Interviewer: The target is mitochondrial tetratricopeptide repeat protein 19: MSDLATVLDLRGLHAEALALVRRAVDLSRSAGHPDQHVLLGNMAGILLHTGRLEDSVRFYLEALGLARQAGDQEAVDQIHLGLQEVKKRDQERKEKEEAAQK

The starting binder is a nanobody, numbered sequentially along its chain: DVQLVESGGGLVQPGGSLRLSCAYSGSISDISFMDWYRQAPGKERELVAGIVFLGGGYADSTNYADSVKGRFTISRDSAKNTVYLQMNSLKPEDTAVYYCNAQLYGGPPRSTYWGQGTQVTVSS

Predicted starting complex, target first:
């Protein structure tokens, strides 16, 4: 489920990818699976690619807390990279808005 | 080149409170993680609380180990370059050396810094 969502996201099918990840998160909660931080990180990545930066940060931070408690350093590093990309895109948005006001 | 200095440890009775401070030097300009860890004698070091500095108009984000949730609060004062751990309702099980840790991702590859630790002893 999560891998298919990643492939769809790379091909620009963000809405479908988001729906798949949301279903996977819901199923993971029902089943009590320990990989919730991976699914939440994937959801944050989709939100990032669709330009929903504030929502992306919220999901990345939730994923980060769970990944740190699980001791999953690989996930922590991936989430950090996502947060860096959010910050980069947010800065680019602000610079664009500033330039347009001149 | 971040340097971390912990303070505020000490001896306190069960039910008491302490506030630990972690003063940092250097610039934290990008996304950074600052955490409190603790290590009791004969045990592995464990994460107690963490704070993420996002900047850019985003609020800081905090997280806590289940064993301290509701009793401990992590916060920061950026004007003083200090992160705090407010510890309330202390129990003997909280006795440990408490360490401040920083992870910086905003410059070169990830950098990790540790303080030397401050002792907290909760004893009747």
């Amino acid at each position: 489920m999560s891998d298919l969502a990643t492939v769809l996201d790379l091909r620009g099918l963000h809405a479908e990818a988001l729906a798949l990840v949301r279903r996977a998160v819901d199923l993971s909660r029902s089943a009590g699976h320990p990989d919730q931080h991976v699914l939440l990180g994937n959801m944050a990545g989709i939100l990032l690619h669709t330009g929903r930066l504030e929502d992306s940060v919220r999901f990345y931070l939730e994923a980060l807390g769970l990944a740190r408690q699980a001791g999953d350093q690989e996930a922590v590093d991936q989430i950090h990279l996502g947060l860096q990309e959010v910050k980069k895109r947010d800065q680019e948005r602000k610079e664009k808005e500033e330039a347009a006001q001149k | 080149d971040v340097q971390l200095v912990e303070s505020g440890g000490g001896l306190v009775q069960p039910g008491g409170s302490l506030r630990l401070s972690c003063a940092y030097s250097g610039s934290i300009s990008d996304i950074s993680f600052m955490d409190w860890y603790r290590q009791a004698p004969g045990k592995e070091r464990e994460l107690v609380a963490g704070i993420v500095f996002l900047g850019g108009g985003y609020a800081d984000s905090t997280n806590y180990a289940d064993s301290v949730k509701g009793r401990f609060t992590i916060s920061r004062d950026s004007a003083k370059n200090t992160v705090y751990l407010q510890m309330n309702s202390l129990k003997p099980e909280d006795t440990a050396v408490y360490y401040c840790n920083a992870q910086l991702y905003g410059g070169p590859p990830r950098s990790t810094y540790w303080g030397q630790g401050t002792q907290v002893t909760v004893s009747s």

All structures and binding outcomes here are computed, not measured.

The binder's Asp30, in CDR1, forms a salt bridge with target Lys87. True or false: Asp30 to Glu strengthens binding.

Designer: False; predicted binding is essentially unchanged, so Asp stays. The mutant has no reliable pose, but keeping the negative charge may be enough.

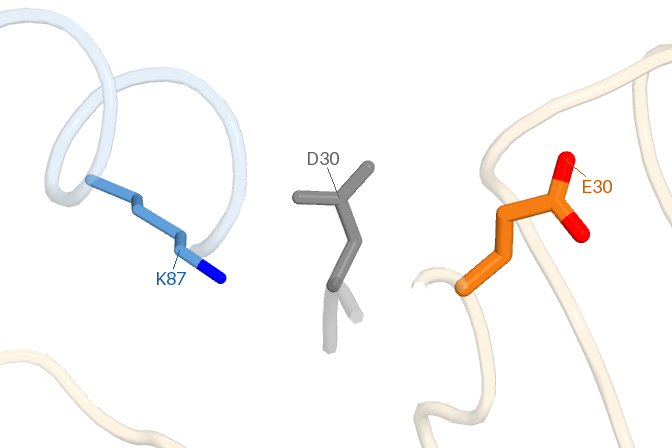
Asp30 to Glu overlaid on the earlier pose, with the old side chain gray, the new one orange and target Lys87 blue. Only one of the repeated predictions is pictured each time, with dashes for its possible hydrogen bonds; the description keeps to bonds found in a majority of the models.

Interviewer: Could you say whether Asp30 to Arg, at that same salt bridge, is favourable?

Designer: It is predicted to be unfavourable. Its placement is uncertain, but a positive charge near target Lys87 probably turns attraction into repulsion.

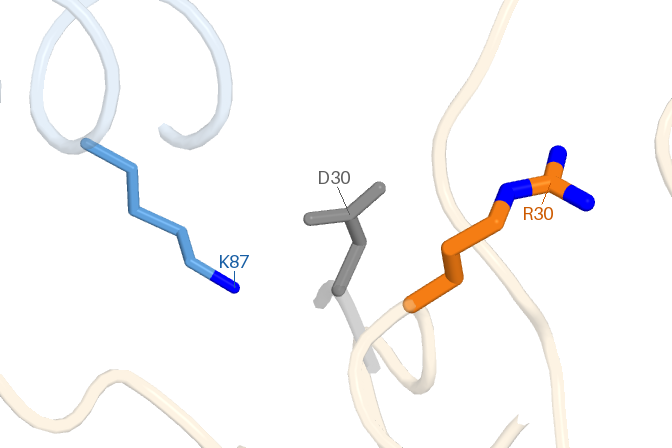
Asp30 to Arg beside target Lys87.

Interviewer: Binder Asp35 pairs with target Arg68, and Val52 touches target Leu61. Tyr105 hydrogen-bonds to the target's Asp77 and Gln84 and rests on its His80. Does combining Asp35 to Glu, Val52 to Glu and Tyr105 to Asn outperform the start?

Designer: No, it is predicted to underperform, with no dependable pose. A charge beside leucine or the missing aromatic ring could hurt, though the mutations cannot be judged separately.

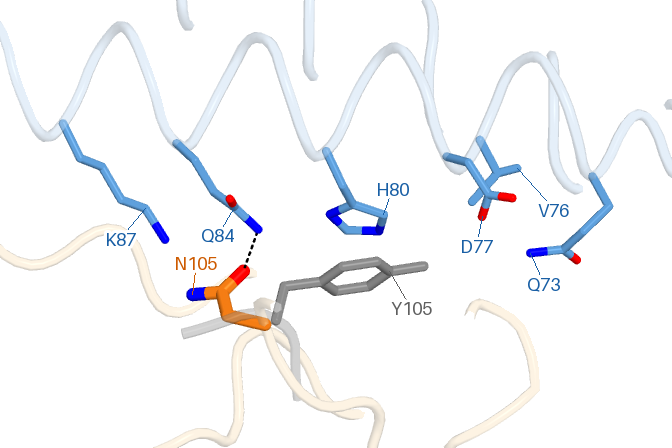
Tyr105 to Asn near target Asp77, His80 and Gln84.

Interviewer: Binder Tyr58 lies against target Glu54, Val57 and Asp90, and Tyr105 against target His80. Can I order Tyr58 to Ser with Tyr105 to Ser without losing binding?

Designer: No, binding is expected to drop. The new contacts are unresolved, but serine is probably too short to cover the surface these rings reach.

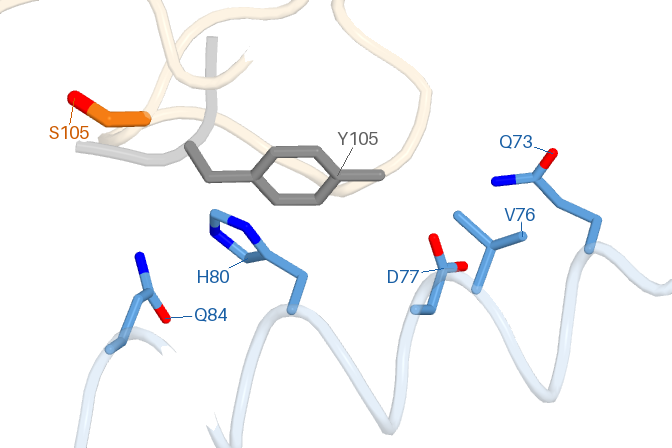
Tyr105 to Ser overlaid on the earlier pose, near target Asp77 and His80.

Interviewer: Binder Ile31 touches target His80, Leu83, Gln84 and Lys87, while Val52, in CDR2, meets target Leu61. True or false: Ile31 to Gly with Val52 to Phe strengthens binding.

Designer: True, predicted binding improves, and this becomes the best design so far. Gly31 makes a backbone hydrogen bond to target His80, and Phe52 spans target Leu61, Leu64, His80 and Leu83. Binder Phe33 now reaches target Arg68, and binder Leu54 gains packing and a backbone hydrogen bond with target Lys87. Backbone bonds from Gly56 to target Lys94 and Tyr105 to target Gln84 disappear. The ring may fill a hydrophobic patch on the helices while glycine makes room, but neither is tested alone.

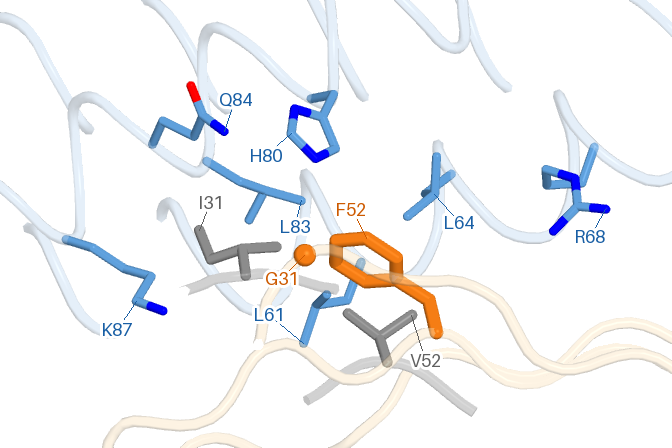
Val52 to Phe and Ile31 to Gly with target Leu61, Leu64, His80 and Leu83.

Interviewer: So Phe52 covers that patch, Leu54 touches target Leu61, Leu83 and Lys87, and Asp35 holds target Arg68. Is combining Asp35 to Ser, Phe52 to Trp and Leu54 to Tyr favourable?

Designer: No, the prediction is strongly unfavourable, and no clear pose emerges. Serine cannot keep the salt bridge, and the larger rings may crowd the patch.

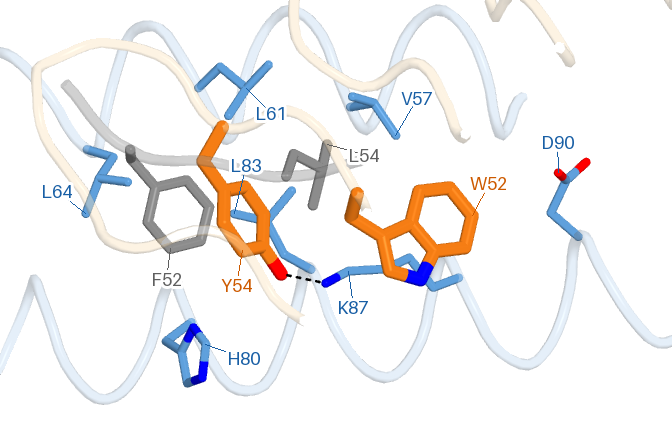
Leu54 to Tyr and Phe52 to Trp near target Leu61, Leu83 and Lys87.

Interviewer: Binder Phe53, in CDR2, makes no lasting contact with the target. Does Phe53 to Ile outperform the best design so far?

Designer: Yes, by a large predicted margin, and it is carried forward. Ile53 has no consistent target partner either, so contacts don't explain the gain. A beta-branched residue might help shape the loop that presents Phe52 and Leu54.

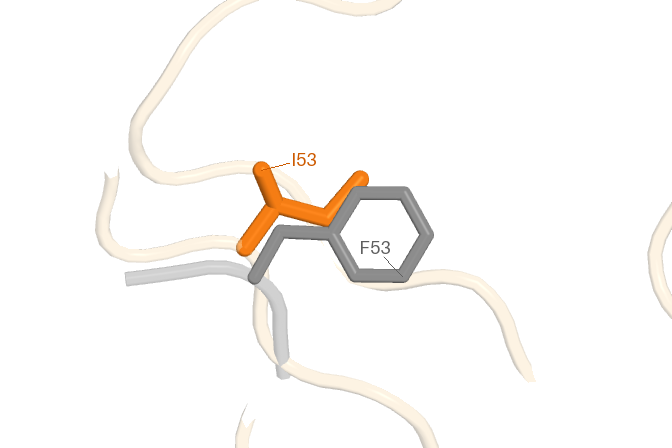
Phe53 to Ile, with no target residue close enough to draw.

Interviewer: Nearby, binder Gly55 only grazes target Lys87. Can I order Gly55 to Pro without worrying about binding?

Designer: No, predicted binding drops sharply. The pose is uncertain, but proline restricts the backbone and may forbid a turn that glycine allows.

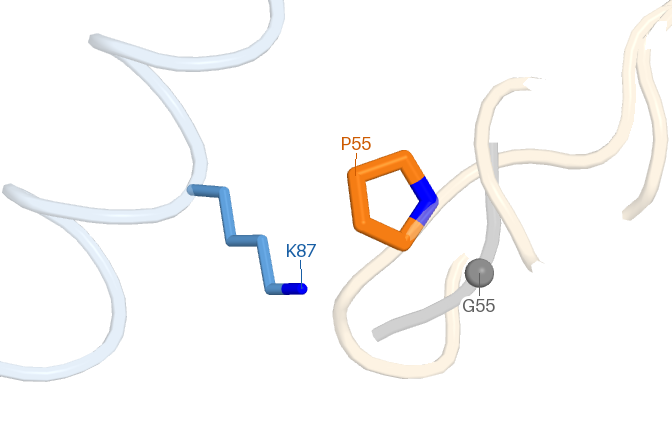
Gly55 to Pro beside target Lys87.

Interviewer: Binder Gly31 bonds to target His80, and Asp35 to target Arg68. True or false: Gly31 to Leu with Asp35 to Gly strengthens binding.

Designer: False; computed binding gets much weaker, without a trustworthy pose. The cause could be the lost charge pair, renewed bulk at position 31, or both.

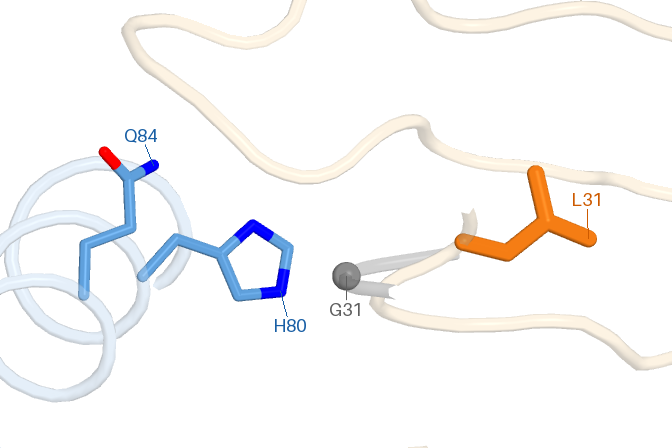
Gly31 to Leu near target His80 and Gln84.

Interviewer: Besides Gly31's bond to target His80, binder Phe33 touches target Leu64, Arg68 and His80, and Gly56 brushes target Lys87 and Lys94. Are Gly31 to Tyr, Phe33 to Val and Gly56 to Gln favourable together?

Designer: No, they are predicted to be very unfavourable, and the mutant cannot be placed reliably. Valine probably covers less than the ring does, and replacing the glycines may strain the loops.

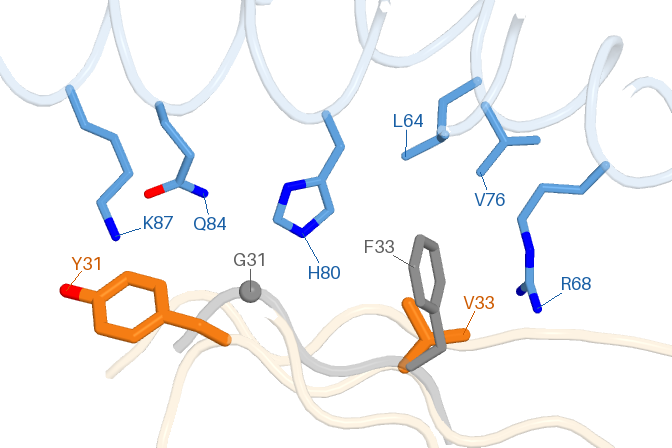
Gly31 to Tyr and Phe33 to Val overlaid on the earlier pose, near target Leu64, Arg68 and His80.

Interviewer: Binder Tyr58 now rests on target Val57 and hydrogen-bonds to target Asp90, with Gly56 still skimming those lysines. Does Gly56 to Asn with Tyr58 to Met outperform the best design so far?

Designer: No, it is predicted to underperform badly. Asn56 touches target Lys87 and Met58 keeps target Val57, but the bond to Asp90 goes, and binder Leu54 leaves target Leu83. The missing hydroxyl or a shifted loop may be responsible.

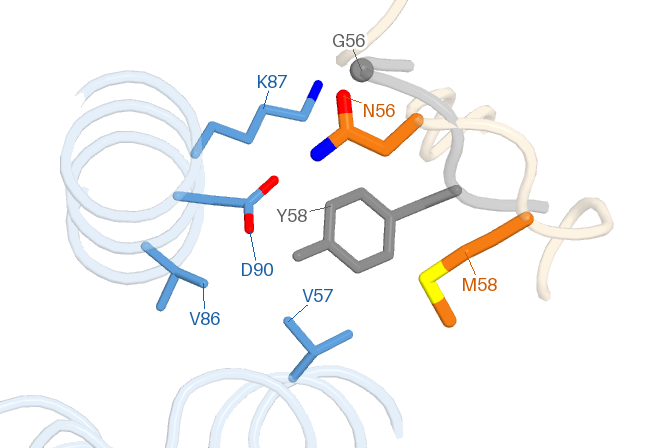
Tyr58 to Met and Gly56 to Asn near target Val57, Lys87 and Asp90.

Interviewer: With Tyr58 back on target Val57 and Asp90, consider CDR3, where Gln103 grazes target Arg68 and Tyr105 lies on target His80. Can I safely order Tyr58 to His, Gln103 to Gly and Tyr105 to Phe together?

Designer: No, modelled binding falls steeply, and the binder sits differently. His58 touches target Leu61 and Leu64 and hydrogen-bonds to target Arg68. Phe105 moves to target Leu53, Glu54, Val57, Val86 and Asp90, while Gly103 has no stable partner. These contacts seem a poor substitute for the earlier arrangement.

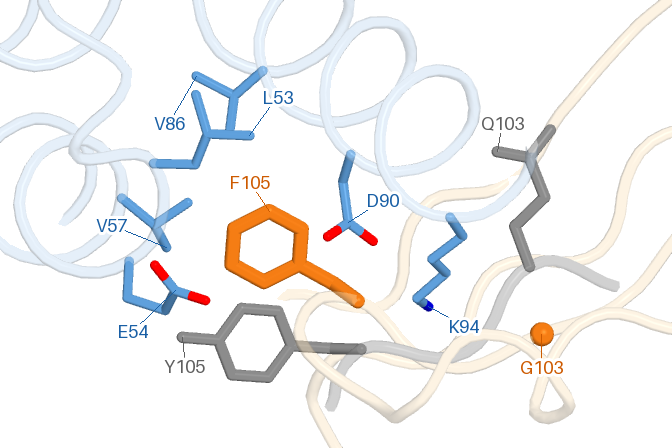
Tyr105 to Phe and Gln103 to Gly, with the old binder overlaid on the new pose near target Val57, Val86 and Asp90.

Interviewer: Binder Phe33 meets target Leu64, Arg68 and His80, Leu54 meets target Leu83 and Lys87, and Arg110 forms a salt bridge with target Asp77. True or false: Phe33 to Ile, Leu54 to Ile and Arg110 to Gln together strengthen binding.

Designer: False; predicted binding is far weaker, and the pose is unresolved. Glutamine removes the charge, and the isoleucines, though hydrophobic, may fit poorly.

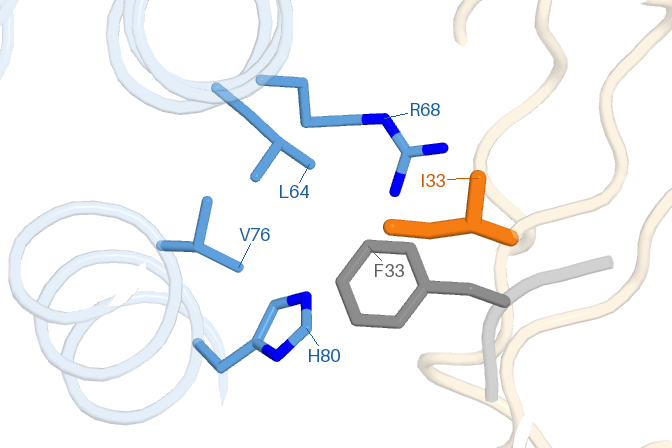
Phe33 to Ile near target Leu64, Arg68, Val76 and His80.

Interviewer: Take Asp35, paired with target Arg68, and Phe52, on the target's leucine patch. Is Asp35 to Ser with Phe52 to Leu favourable?

Designer: No, it is computed to be highly unfavourable, with no convincing pose. Leucine may underfill the patch. However, this and the Trp52 mutant both carry Ser35, so the lost salt bridge could explain both.

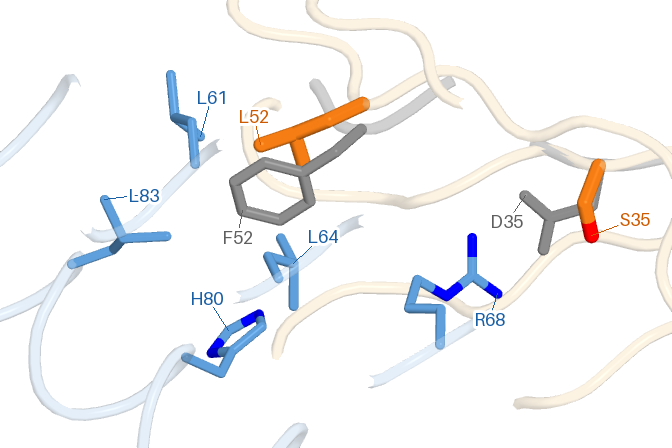
Phe52 to Leu and Asp35 to Ser overlaid on the earlier pose, near target Leu61, Leu64, Arg68 and Leu83.

Interviewer: Binder Asp30 now only brushes target Lys87, while Phe33 still sits on target Leu64, Arg68 and His80. Does Asp30 to Tyr with Phe33 to Tyr outperform the best design so far?

Designer: No, its predicted binding is much worse. The contacts are uncertain. A hydroxyl at position 33 might be buried without a partner, or position 30 may miss its charge.

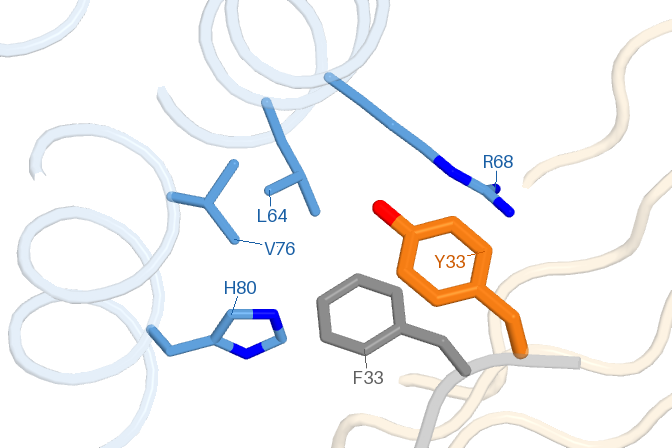
Phe33 to Tyr near target Leu64, Arg68, Val76 and His80.

Interviewer: Pro108, in CDR3, has no regular contact with the target. Can I order Pro108 to Ser without losing binding?

Designer: Yes, binding is expected to hold steady, though the mutation is not kept. Ser108 doesn't engage the target either, and binder Phe33 picks up target Val76 without evident benefit.

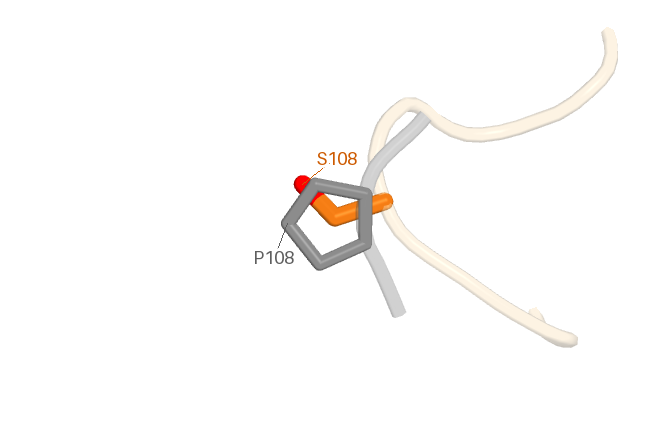
Pro108 to Ser, with no target residue near enough to show.

Interviewer: Gly106, Pro109 and Thr112, in the same loop, also lack stable target contacts. True or false: Gly106 to Arg, Pro109 to Ser and Thr112 to Asn together strengthen binding.

Designer: True, predicted binding improves, and all three join the best design so far. None holds the target directly, but binder Phe33 gains target Val76, and Arg110 adds packing against target Asp77. The loop may settle better, although the Val76 contact also appears in the neutral Ser108 mutant and is unlikely to be the whole explanation.

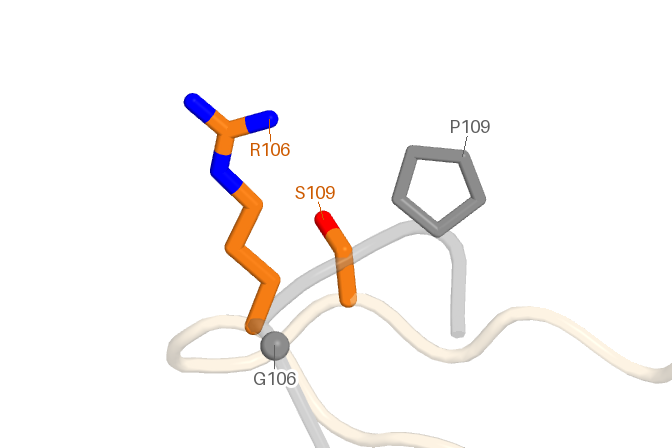
Gly106 to Arg and Pro109 to Ser, with no target residue within drawing range.

Interviewer: Binder Tyr58 now lies against target Val57 and Lys87 and bonds to target Asp90. Is Tyr58 to His favourable on its own?

Designer: No, it is predicted to be unfavourable. His58 keeps no consistent target contact, suggesting that this position needs tyrosine's reach and hydroxyl.

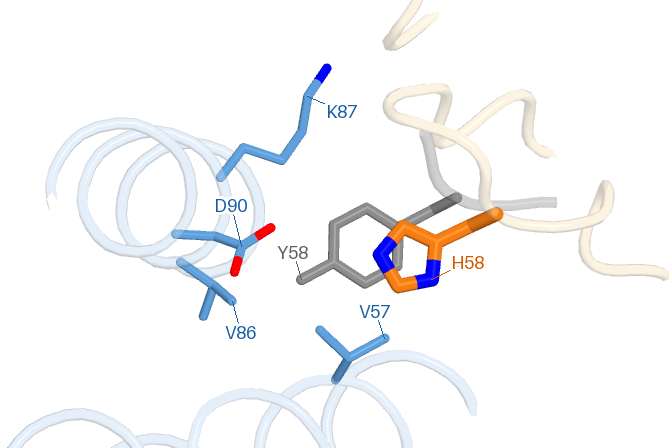
Tyr58 to His near target Val57, Lys87 and Asp90.

Interviewer: Binder Phe33 covers target Leu64, Arg68 and Val76, and Gly56 skims target Lys87 and Lys94. Tyr105 rests on target His80 and hydrogen-bonds to target Gln73 and Asp77. Does combining Phe33 to Met, Gly56 to Trp and Tyr105 to His outperform the best design so far?

Designer: No, it falls far short in the predictions. Met33 loses target Leu64, and His105 keeps only target His80, although binder Gln103 gains a hydrogen bond to target Gln73. Trp56 lies on target Lys87 while binder Leu54 and Tyr58 lose it, so the bulky ring may displace its neighbours.

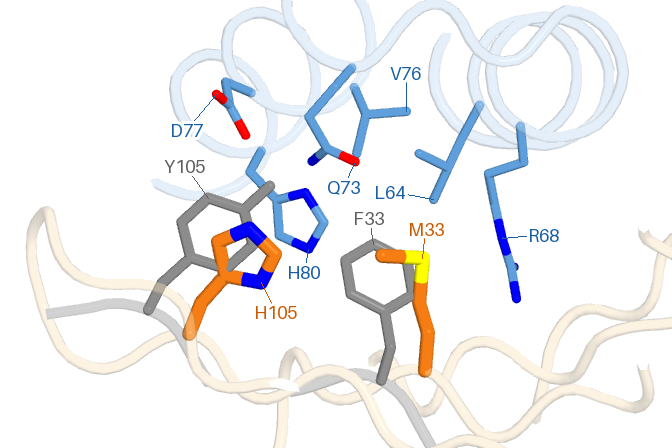
Phe33 to Met and Tyr105 to His near target Leu64, Gln73, Asp77 and His80.

Interviewer: Which design is best overall?

Designer: The one carrying Ile31 to Gly, Val52 to Phe, Phe53 to Ile, Gly106 to Arg, Pro109 to Ser and Thr112 to Asn. It has a confidently modelled interface and is predicted to bind far better than the start: DVQLVESGGGLVQPGGSLRLSCAYSGSISDGSFMDWYRQAPGKERELVAGIFILGGGYADSTNYADSVKGRFTISRDSAKNTVYLQMNSLKPEDTAVYYCNAQLYRGPSRSNYWGQGTQVTVSS

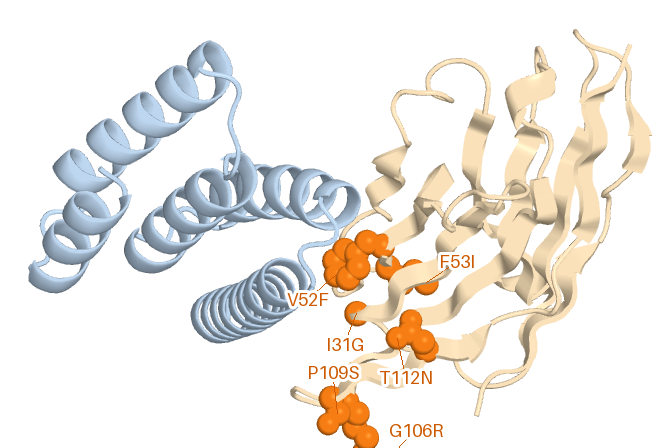
The final complex, with the target pale blue, the binder pale orange and side chains that differ from the start as orange spheres.

Interviewer: What does this target want from a binder?

Designer: The predictions favour hydrophobic cover for its helices: Phe52 on target Leu61, Leu64, His80 and Leu83, Phe33 on target Leu64, Arg68 and Val76, and Leu54 on target Leu83 and Lys87. Around that core, they favour an acid at binder position 35 for target Arg68, a base at 110 for target Asp77, and tyrosines at 58 and 105 that both pack and hydrogen-bond. Loop shape seems to matter too, with glycine at 31, 55 and 56, isoleucine at 53 and the combined CDR3 mutations.

They argue against arginine at 30, proline at 55 and histidine at 58, each tested alone. Removing the salt bridges to target Arg68 or Asp77, shrinking the contacting rings or adding bulk at 31 or 56 also looks costly, though that evidence comes mostly from combined mutations.